# Nanobody design against TusB

The target is the sulfurtransferase complex subunit TusB from Oceanospirillaceae.

Target sequence: MTLHTINKTPAESGALKDCLSALSEGDALILIENAVYAAMPAYAELFTRLPGSVQGYLLDADAQARGLQDLNPDFRVIDYDGFVELSCRYQKVVSWF

Starting nanobody, numbered sequentially along the chain: QVQLVESGGGLVQAGGSLRLSCAASGRTDDIFAMGWFRQAPGKEREFVAAIFLATGKTYYADSVKGRFTISRDNAKNTVYLQMNSLKPEDTAVYYCAASDYVGKYATRAEYVDYWGQGTQVTVSS

The two are predicted to dock like this:
Amino acid sequence: MTLHTINKTPAESGALKDCLSALSEGDALILIENAVYAAMPAYAELFTRLPGSVQGYLLDADAQARGLQDLNPDFRVIDYDGFVELSCRYQKVVSWF
Amino acid sequence: QVQLVESGGGLVQAGGSLRLSCAASGRTDDIFAMGWFRQAPGKEREFVAAIFLATGKTYYADSVKGRFTISRDNAKNTVYLQMNSLKPEDTAVYYCAASDYVGKYATRAEYVDYWGQGTQVTVSS
């Protein structure tokens, strides 16, 4: 099972789209840096087809730095210590930078 | 479902020590953090200490730093709270807490998913 890390919006690159196509049951994804914008309502459609076993996360610090509020409630907001804890739970961590 | 069972509470004189234990059973694979909250008579339940089960990262309330130590034994699905230099103001019901929500938000009661029944700690002067 893999934790997928994304740092760009769909407007910046195809990385998120490629990641979503590569997901397996039990994987997780985390949005960091500019990718936290993908949790805005305008991108909600991208995530409606996720397997139910895939949990999404986003970094609180990156969302706060960008002034984001009222994000997609399917994403769990975590801090950096939570990101490290999460990374220890997965056999692989893959970056889609 | 996860069940949490606390033990180790009791009566102790000021300056003394107690060690609390909390054993988790059931579907524990999803638990990322465990910890302790306490509630004194007439007060709101307050955070005491928490630990992430994979990394071992710990958090403490300012009122207990340097006196209390949280630790874990993942093989037994158990966390411990070593309480040293106890004061009468530490008197409370201590509740074990567990959360499937990672990050520092596991230190807030609103993100606790499972509570124990509580164990009384009484510190006499």
């Amino acid at each position: 099972m893999t934790l997928h890390t994304i740092n760009k919006t769909p407007a910046e690159s195809g990385a998120l789209k490629d990641c979503l196509s590569a997901l397996s049951e039990g994987d997780a994804l985390i949005l960091i840096e500019n990718a936290v914008y993908a949790a805005m309502p305008a991108y909600a459609e991208l995530f409606t087809r996720l397997p139910g076993s895939v949990q999404g996360y986003l970094l609180d610090a990156d969302a706060q730095a960008r002034g984001l509020q009222d994000l997609n409630p399917d994403f769990r907001v975590i801090d950096y210590d939570g990101f490290v804890e999460l990374s220890c739970r997965y056999q692989k961590v893959v970056s889609w930078f | 479902q996860v069940q949490l069972v606390e033990s180790g509470g009791g009566l102790v004189q000021a300056g003394g020590s107690l060690r609390l234990s909390c054993a988790a059973s059931g579907r524990t694979d999803d638990i990322f953090a465990m910890g302790w909250f306490r509630q004194a008579p007439g007060k709101e339940r307050e955070f005491v200490a928490a630990i992430f089960l994979a990394t071992g990262k710990t958090y403490y309330a300012d009122s207990v730093k340097g006196r209390f130590t949280i630790s874990r034994d993942n093989a037994k699905n158990t966390v411990y709270l070593q309480m040293n230099s106890l004061k009468p103001e530490d008197t409370a019901v201590y509740y074990c807490a567990a959360s499937d929500y990672v990050g520092k938000y596991a230190t807030r009661a609103e993100y606790v998913d499972y509570w124990g029944q509580g164990t009384q700690v009484t510190v006499s002067s």

All structures and binding effects described here are predicted by computation, not measured.

## The binder's CDR2 and CDR3 loops

What happens with Leu53 to Ser and Tyr59 to Lys in the binder? The mutant underperforms the starting design in silico. Leu53 only grazes the target, while Tyr59 hydrogen-bonds to target Asp81. Lysine could in principle pair with that acid, but no reliable pose emerges to show whether it does.

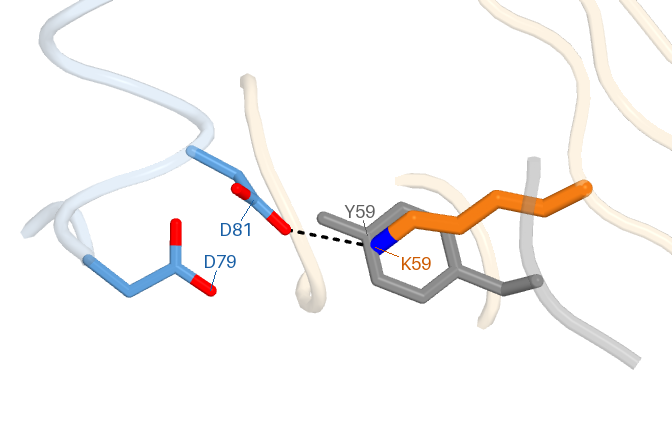
Tyr59 to Lys near target Asp79 and Asp81, with the old side chain gray, the new one orange and target residues blue. Throughout, dashed lines are the polar contacts of just the one model drawn; a bond that most other predictions lack is treated as absent in the text.

How do Asp100 to Tyr and Tyr101 to Phe fare? Together they are predicted to weaken binding. Asp100 forms a salt bridge with target Arg76, and Tyr101 hydrogen-bonds to the backbone of target Val77. The mutant's pose is uncertain, but losing the charge and the hydroxyl could cost both bonds.

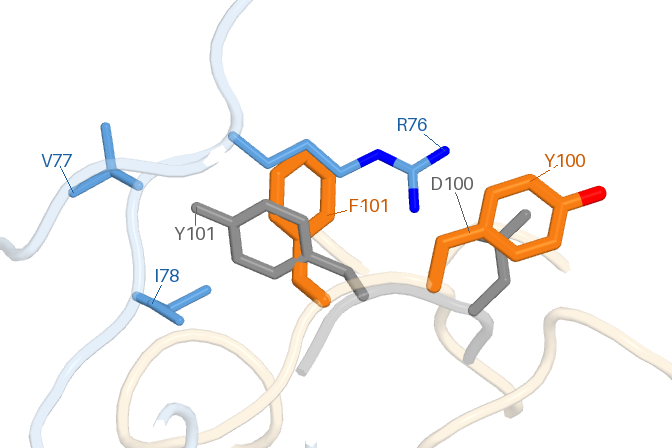
Asp100 to Tyr and Tyr101 to Phe beside target Arg76, Val77 and Ile78.

What about Phe52 to Leu with Leu53 to Pro? Predicted binding is essentially unchanged, so the starting design remains the running best. Phe52 lies against target Asp81, Gly82 and Glu85; the smaller leucine keeps only Glu85, and position 53 stays peripheral. New packing by binder Ala54, Asp100 and Tyr105 may offset this and the loss of Tyr101's hydrogen bond.

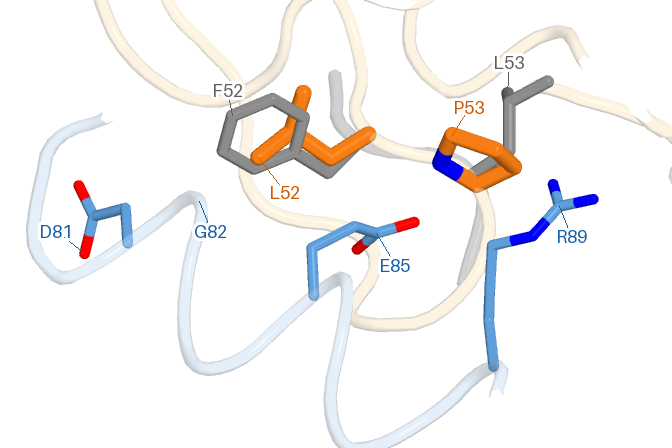
Phe52 to Leu and Leu53 to Pro near target Asp81, Gly82, Glu85 and Arg89.

How does the binder respond to Phe52 to Met and Tyr59 to Asp? The pair is computed to be unfavorable. Both original rings contact target Asp81, and an aspartate there may be repelled, although the mutant cannot be placed with confidence.

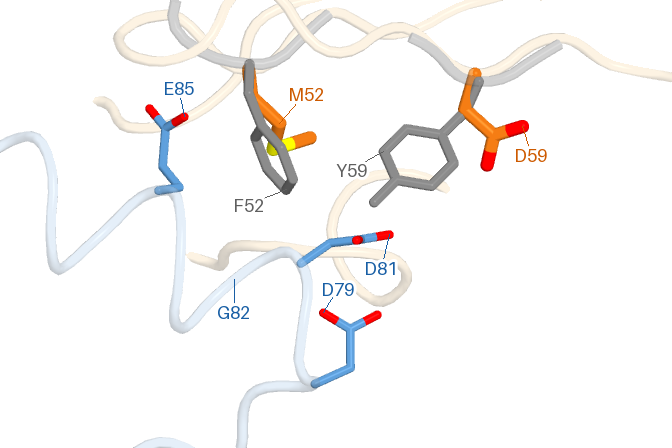
Phe52 to Met and Tyr59 to Asp near target Asp81, Gly82 and Glu85.

## The target helix from Asp81 to Arg89

What follows from Phe32 to Trp, Phe52 to Lys, Thr55 to Met and Tyr101 to Leu? This mutant underperforms the running best in silico. Binder Phe32 rests on target Leu86 and Arg89, and Thr55 hydrogen-bonds to target Glu85 with a hydroxyl that methionine lacks. Without a dependable pose, no single replacement can be blamed.

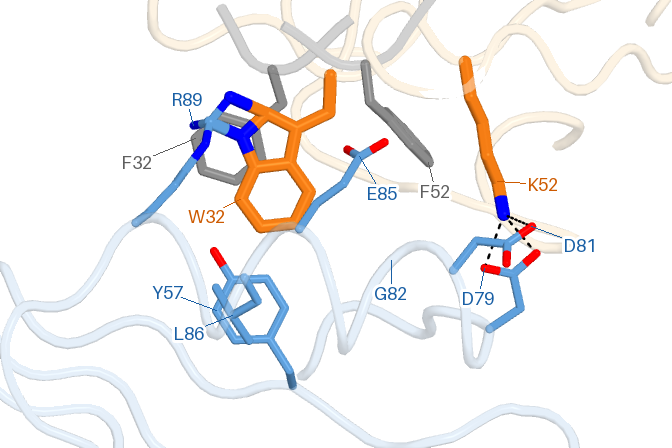
Phe32 to Trp and Phe52 to Lys near target Asp81, Glu85, Leu86 and Arg89.

What do Phe52 to Leu, Ala54 to Ser, Asp100 to Glu and Lys104 to Arg do? They are predicted to strengthen binding, and all four enter the running best. Ser54 keeps alanine's backbone bond to target Glu85 and adds hydroxyl bonds to Glu85 and Arg89. Leu52 packs against target Asp81 and Glu85, Glu100 preserves the salt bridge, and Arg104 retains a backbone bond to target Asp79. The new hydroxyl is a plausible source of the gain, though it is not tested alone.

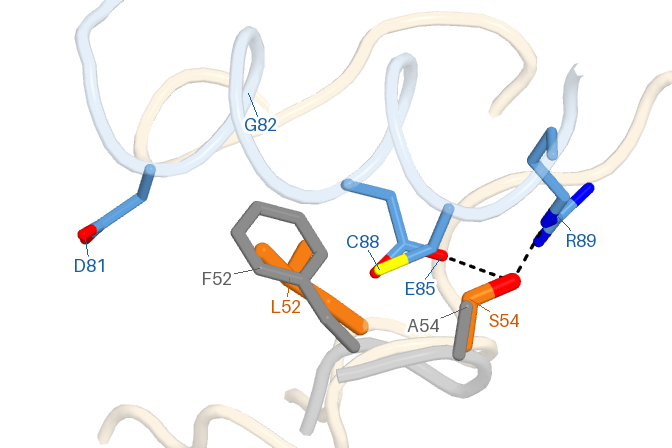
Ala54 to Ser and Phe52 to Leu near target Asp81, Glu85, Cys88 and Arg89.

Where do Leu52 to Ile, Ser54 to Asn, Thr55 to Ser and Tyr101 to Ile lead? The combination is computed to be strongly unfavorable. Three replacements alter binder residues gathered around target Glu85, and the fourth removes a ring lying against target Arg76. Even similar side chains may fit differently, but no trustworthy pose identifies the cause.

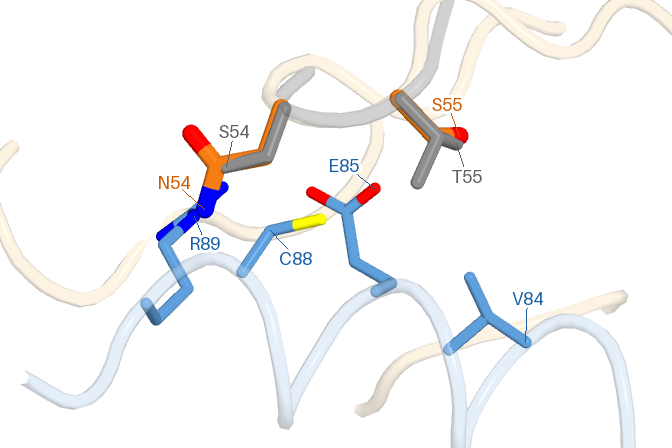
Ser54 to Asn and Thr55 to Ser, overlaid on the earlier design's pose, near target Val84, Glu85, Cys88 and Arg89.

## The target strand and the helix end

What is the effect of Asp29 to Gly and Tyr105 to Ser? Binding is predicted to weaken. Binder Asp29 merely brushes target Arg89, whereas Tyr105 hydrogen-bonds to target Asp60 and covers Val77, Ile78 and Asp79. Serine is probably too small to span that surface, though the new pose is unresolved.

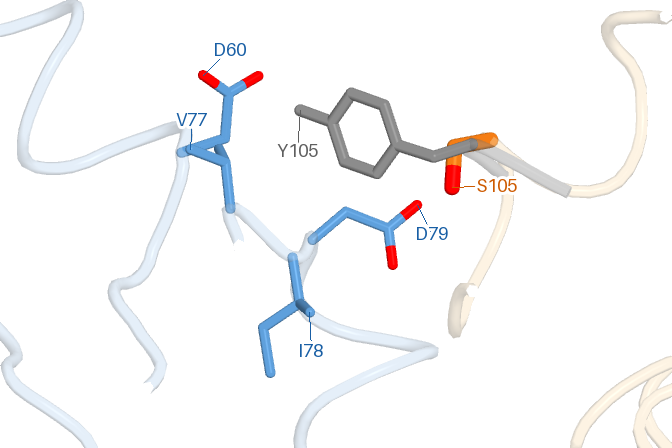
Tyr105 to Ser near target Asp60, Val77, Ile78 and Asp79.

How do Glu100 to Asp and Tyr101 to Gln compare with the running best? They underperform it in silico. Gln101 gains a hydrogen bond to target Arg76, but Asp100 loses the salt bridge, and binder Phe32, Leu52 and Arg104 each lose a contact while Tyr105 gains several. Aspartate makes that bridge in the starting design, so its shorter length alone is an unlikely explanation.

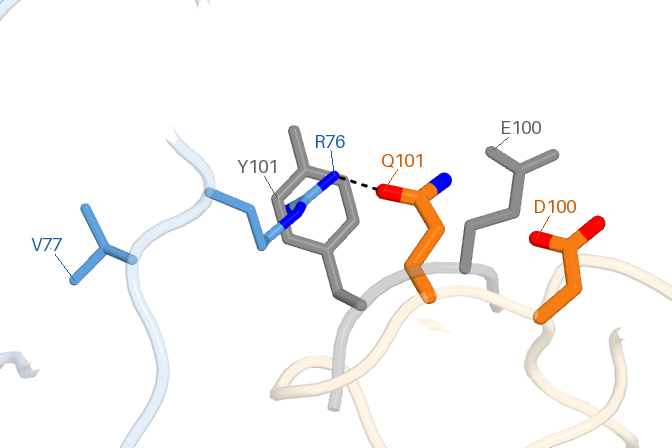
Glu100 to Asp and Tyr101 to Gln beside target Arg76 and Val77.

What comes of Asp30 to Gly and Thr55 to Ser? The pair is predicted to strengthen binding greatly and is carried forward. Position 30 has no lasting target contact before or after. Ser55 gives up threonine's packing on target Val84 and Glu85 but keeps both hydrogen bonds to Glu85. Binder Asp29 gains a backbone bond to target Arg89, Ser54 reaches Cys88 and Val102 reaches Glu85, while Tyr101 and Tyr105 lose some packing. The loops may settle closer to the helix, but Ser55 also appears in an earlier, strongly unfavorable mutant, so context seems to matter.

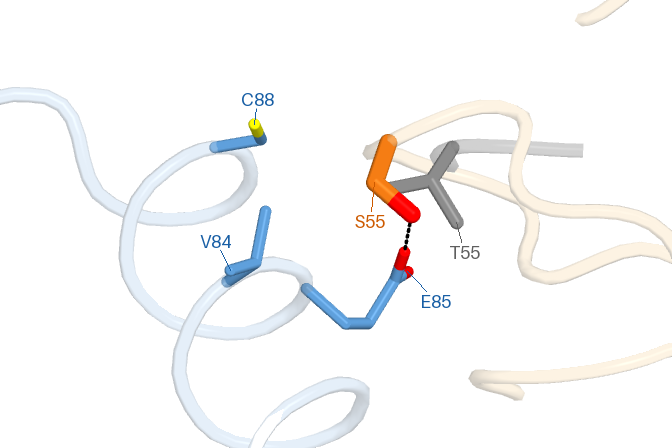
Thr55 to Ser beside target Val84, Glu85 and Cys88.

And Asp29 to Asn with Ala106 to Ile? This mutant outperforms the running best in silico and takes its place. Asn29 keeps the backbone bond to target Arg89, and neither residue at 106 steadily touches the target. The contacts do not explain the gain.

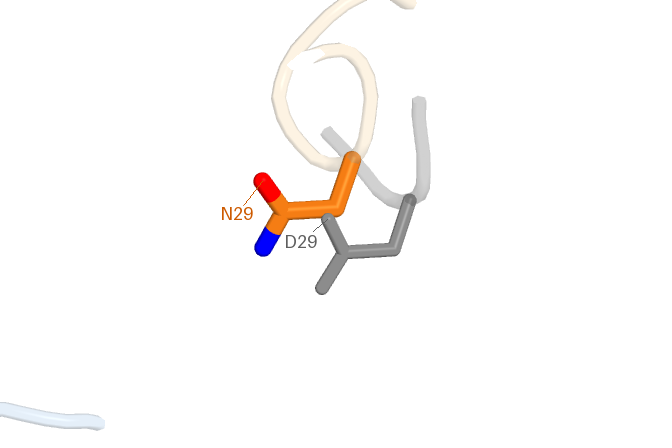
Asp29 to Asn, with no target residue close enough to be drawn.

## The loops around target Glu85

What happens with Ser54 to Pro and Ser55 to Ala? They are computed to be highly unfavorable. Both serines bond to target Glu85 through backbone and side chain. The mutant has no reliable pose, but it lacks both hydroxyls, and proline has no backbone NH to donate, so much of that network is probably lost.

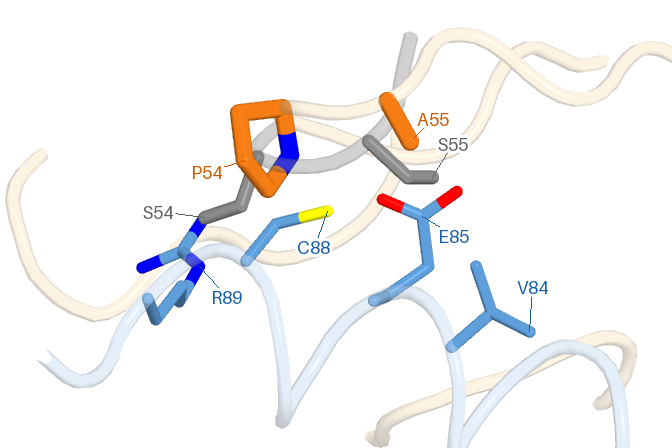
Ser54 to Pro and Ser55 to Ala near target Val84, Glu85, Cys88 and Arg89.

How do Ser54 to Asn and Tyr105 to Met fare? The mutant underperforms in silico by a wide margin. Asn54 still bonds to target Glu85 but not to Arg89, and binder Leu53 loses its backbone bond to Glu85. Met105 only skims target Ile78, where tyrosine packs. Either change could contribute.

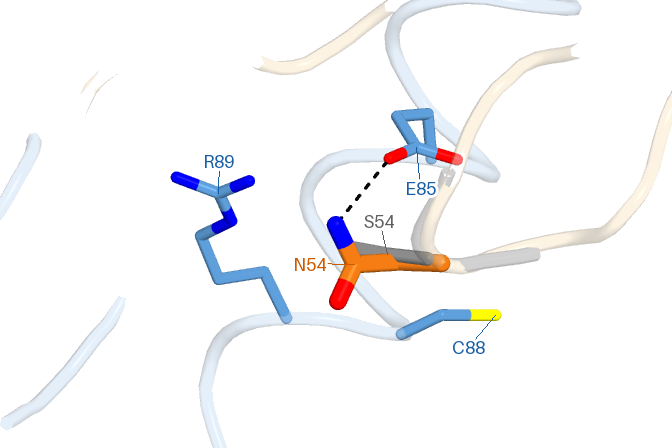
Ser54 to Asn beside target Glu85, Cys88 and Arg89.

What about Asn29 to Phe, Leu52 to Arg, Ser54 to Leu and Thr107 to Asp? These are predicted to weaken binding sharply. Leu54 cannot make serine's side-chain bonds, and Arg52 may crowd the spot where leucine meets target Asp81 and Glu85, despite its complementary charge. Binder Thr107 has no steady contact to lose. The pose is too uncertain to confirm a cause.

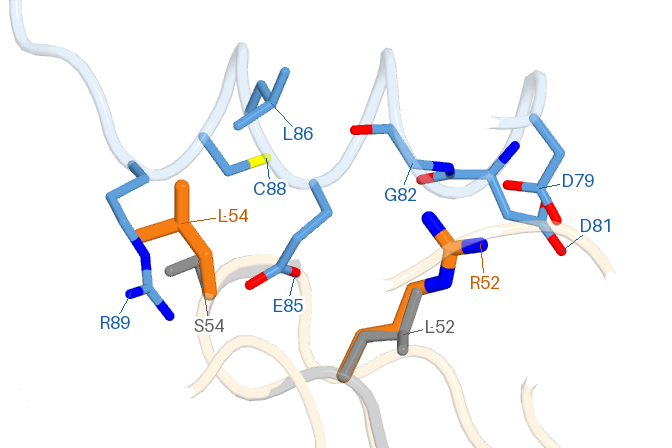
Ser54 to Leu and Leu52 to Arg, overlaid on the earlier design's pose, near target Asp81, Glu85 and Arg89.

How does the binder take Asn29 to Leu, Leu52 to Ile, Ser55 to Gly and Gly103 to Tyr? The set is computed to be very unfavorable. Gly55 lacks the hydroxyl that bonds to target Glu85. Binder Gly103 sits just off target Asp79, Asp81 and Gly82, where a ring might clash, though no confident placement shows this.

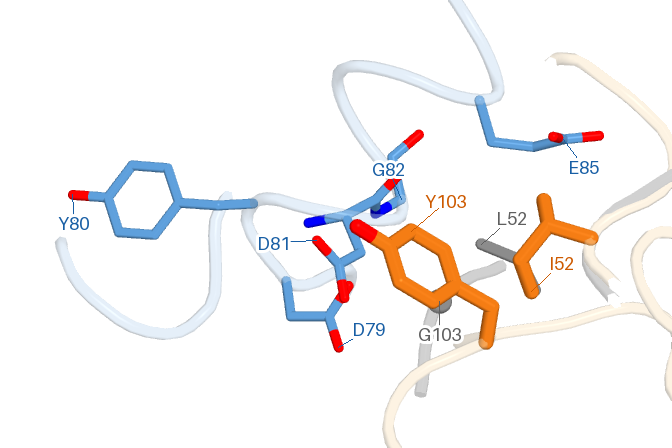
Gly103 to Tyr and Leu52 to Ile, overlaid on the earlier design's pose, near target Asp79, Asp81, Gly82 and Glu85.

What results from Phe32 to Gly, Leu53 to Val, Ser55 to Met and Tyr59 to Thr? Predicted binding weakens markedly. The replacements remove the ring on target Leu86 and Arg89, a hydroxyl bonded to Glu85 and the long reach to Asp81. With no dependable pose, their shares remain unknown.

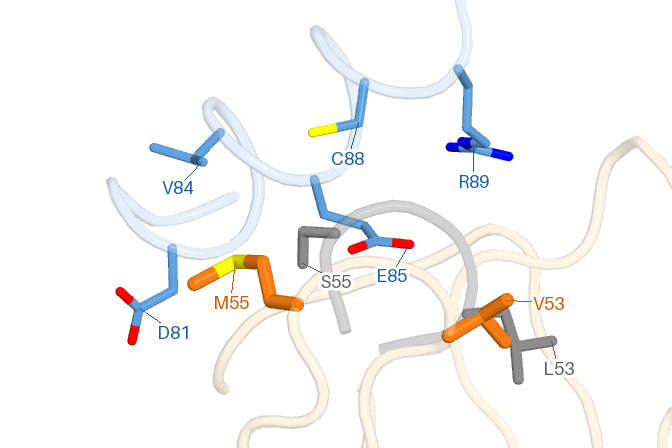
Ser55 to Met and Leu53 to Val near target Asp81, Val84, Glu85, Cys88 and Arg89.

## The whole interface

The best design overall carries Asp29 to Asn, Asp30 to Gly, Phe52 to Leu, Ala54 to Ser, Thr55 to Ser, Asp100 to Glu, Lys104 to Arg and Ala106 to Ile. It far outperforms the starting design in silico, with a moderately confident interface.

Final sequence: QVQLVESGGGLVQAGGSLRLSCAASGRTNGIFAMGWFRQAPGKEREFVAAILLSSGKTYYADSVKGRFTISRDNAKNTVYLQMNSLKPEDTAVYYCAASEYVGRYITRAEYVDYWGQGTQVTVSS

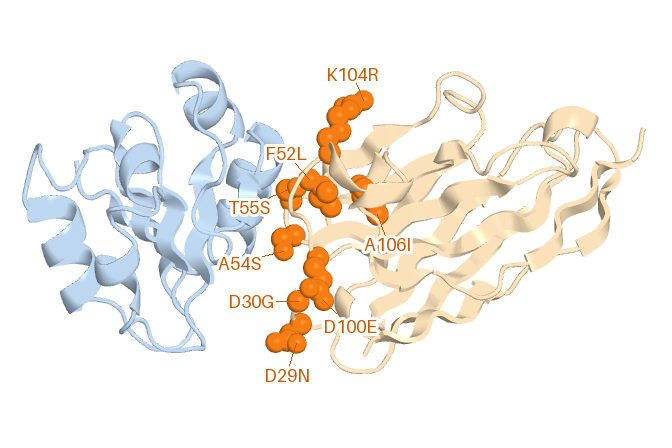
The final complex, with the target pale blue, the binder pale orange and side chains that differ from the start as orange spheres.

The predictions favor small hydroxyl side chains at binder positions 54 and 55, where serines join the backbone of 53 in bonding to target Glu85. Target Arg89 takes hydrogen bonds from binder Ser54 and the backbones of 29 and 31. Charged partners suit the strand: an acid at binder 100 pairs with target Arg76, while the backbone of 104 holds nearby Asp79.

Around these bonds, the favored packing comes from binder Phe32 on target Leu86 and Arg89, Leu52 on Asp81 and Glu85, Val102 between Ile78 and the helix, and Tyr105 on Ile78. Binder Tyr59 supplies a hydrogen bond to target Asp81.

The predictions argue against bulky or nonpolar replacements for the two serines, a positive charge at 52, and giving up Phe32 or the tyrosines at 59, 101 and 105. Because every mutant combines replacements, these preferences are inferences from groups of changes.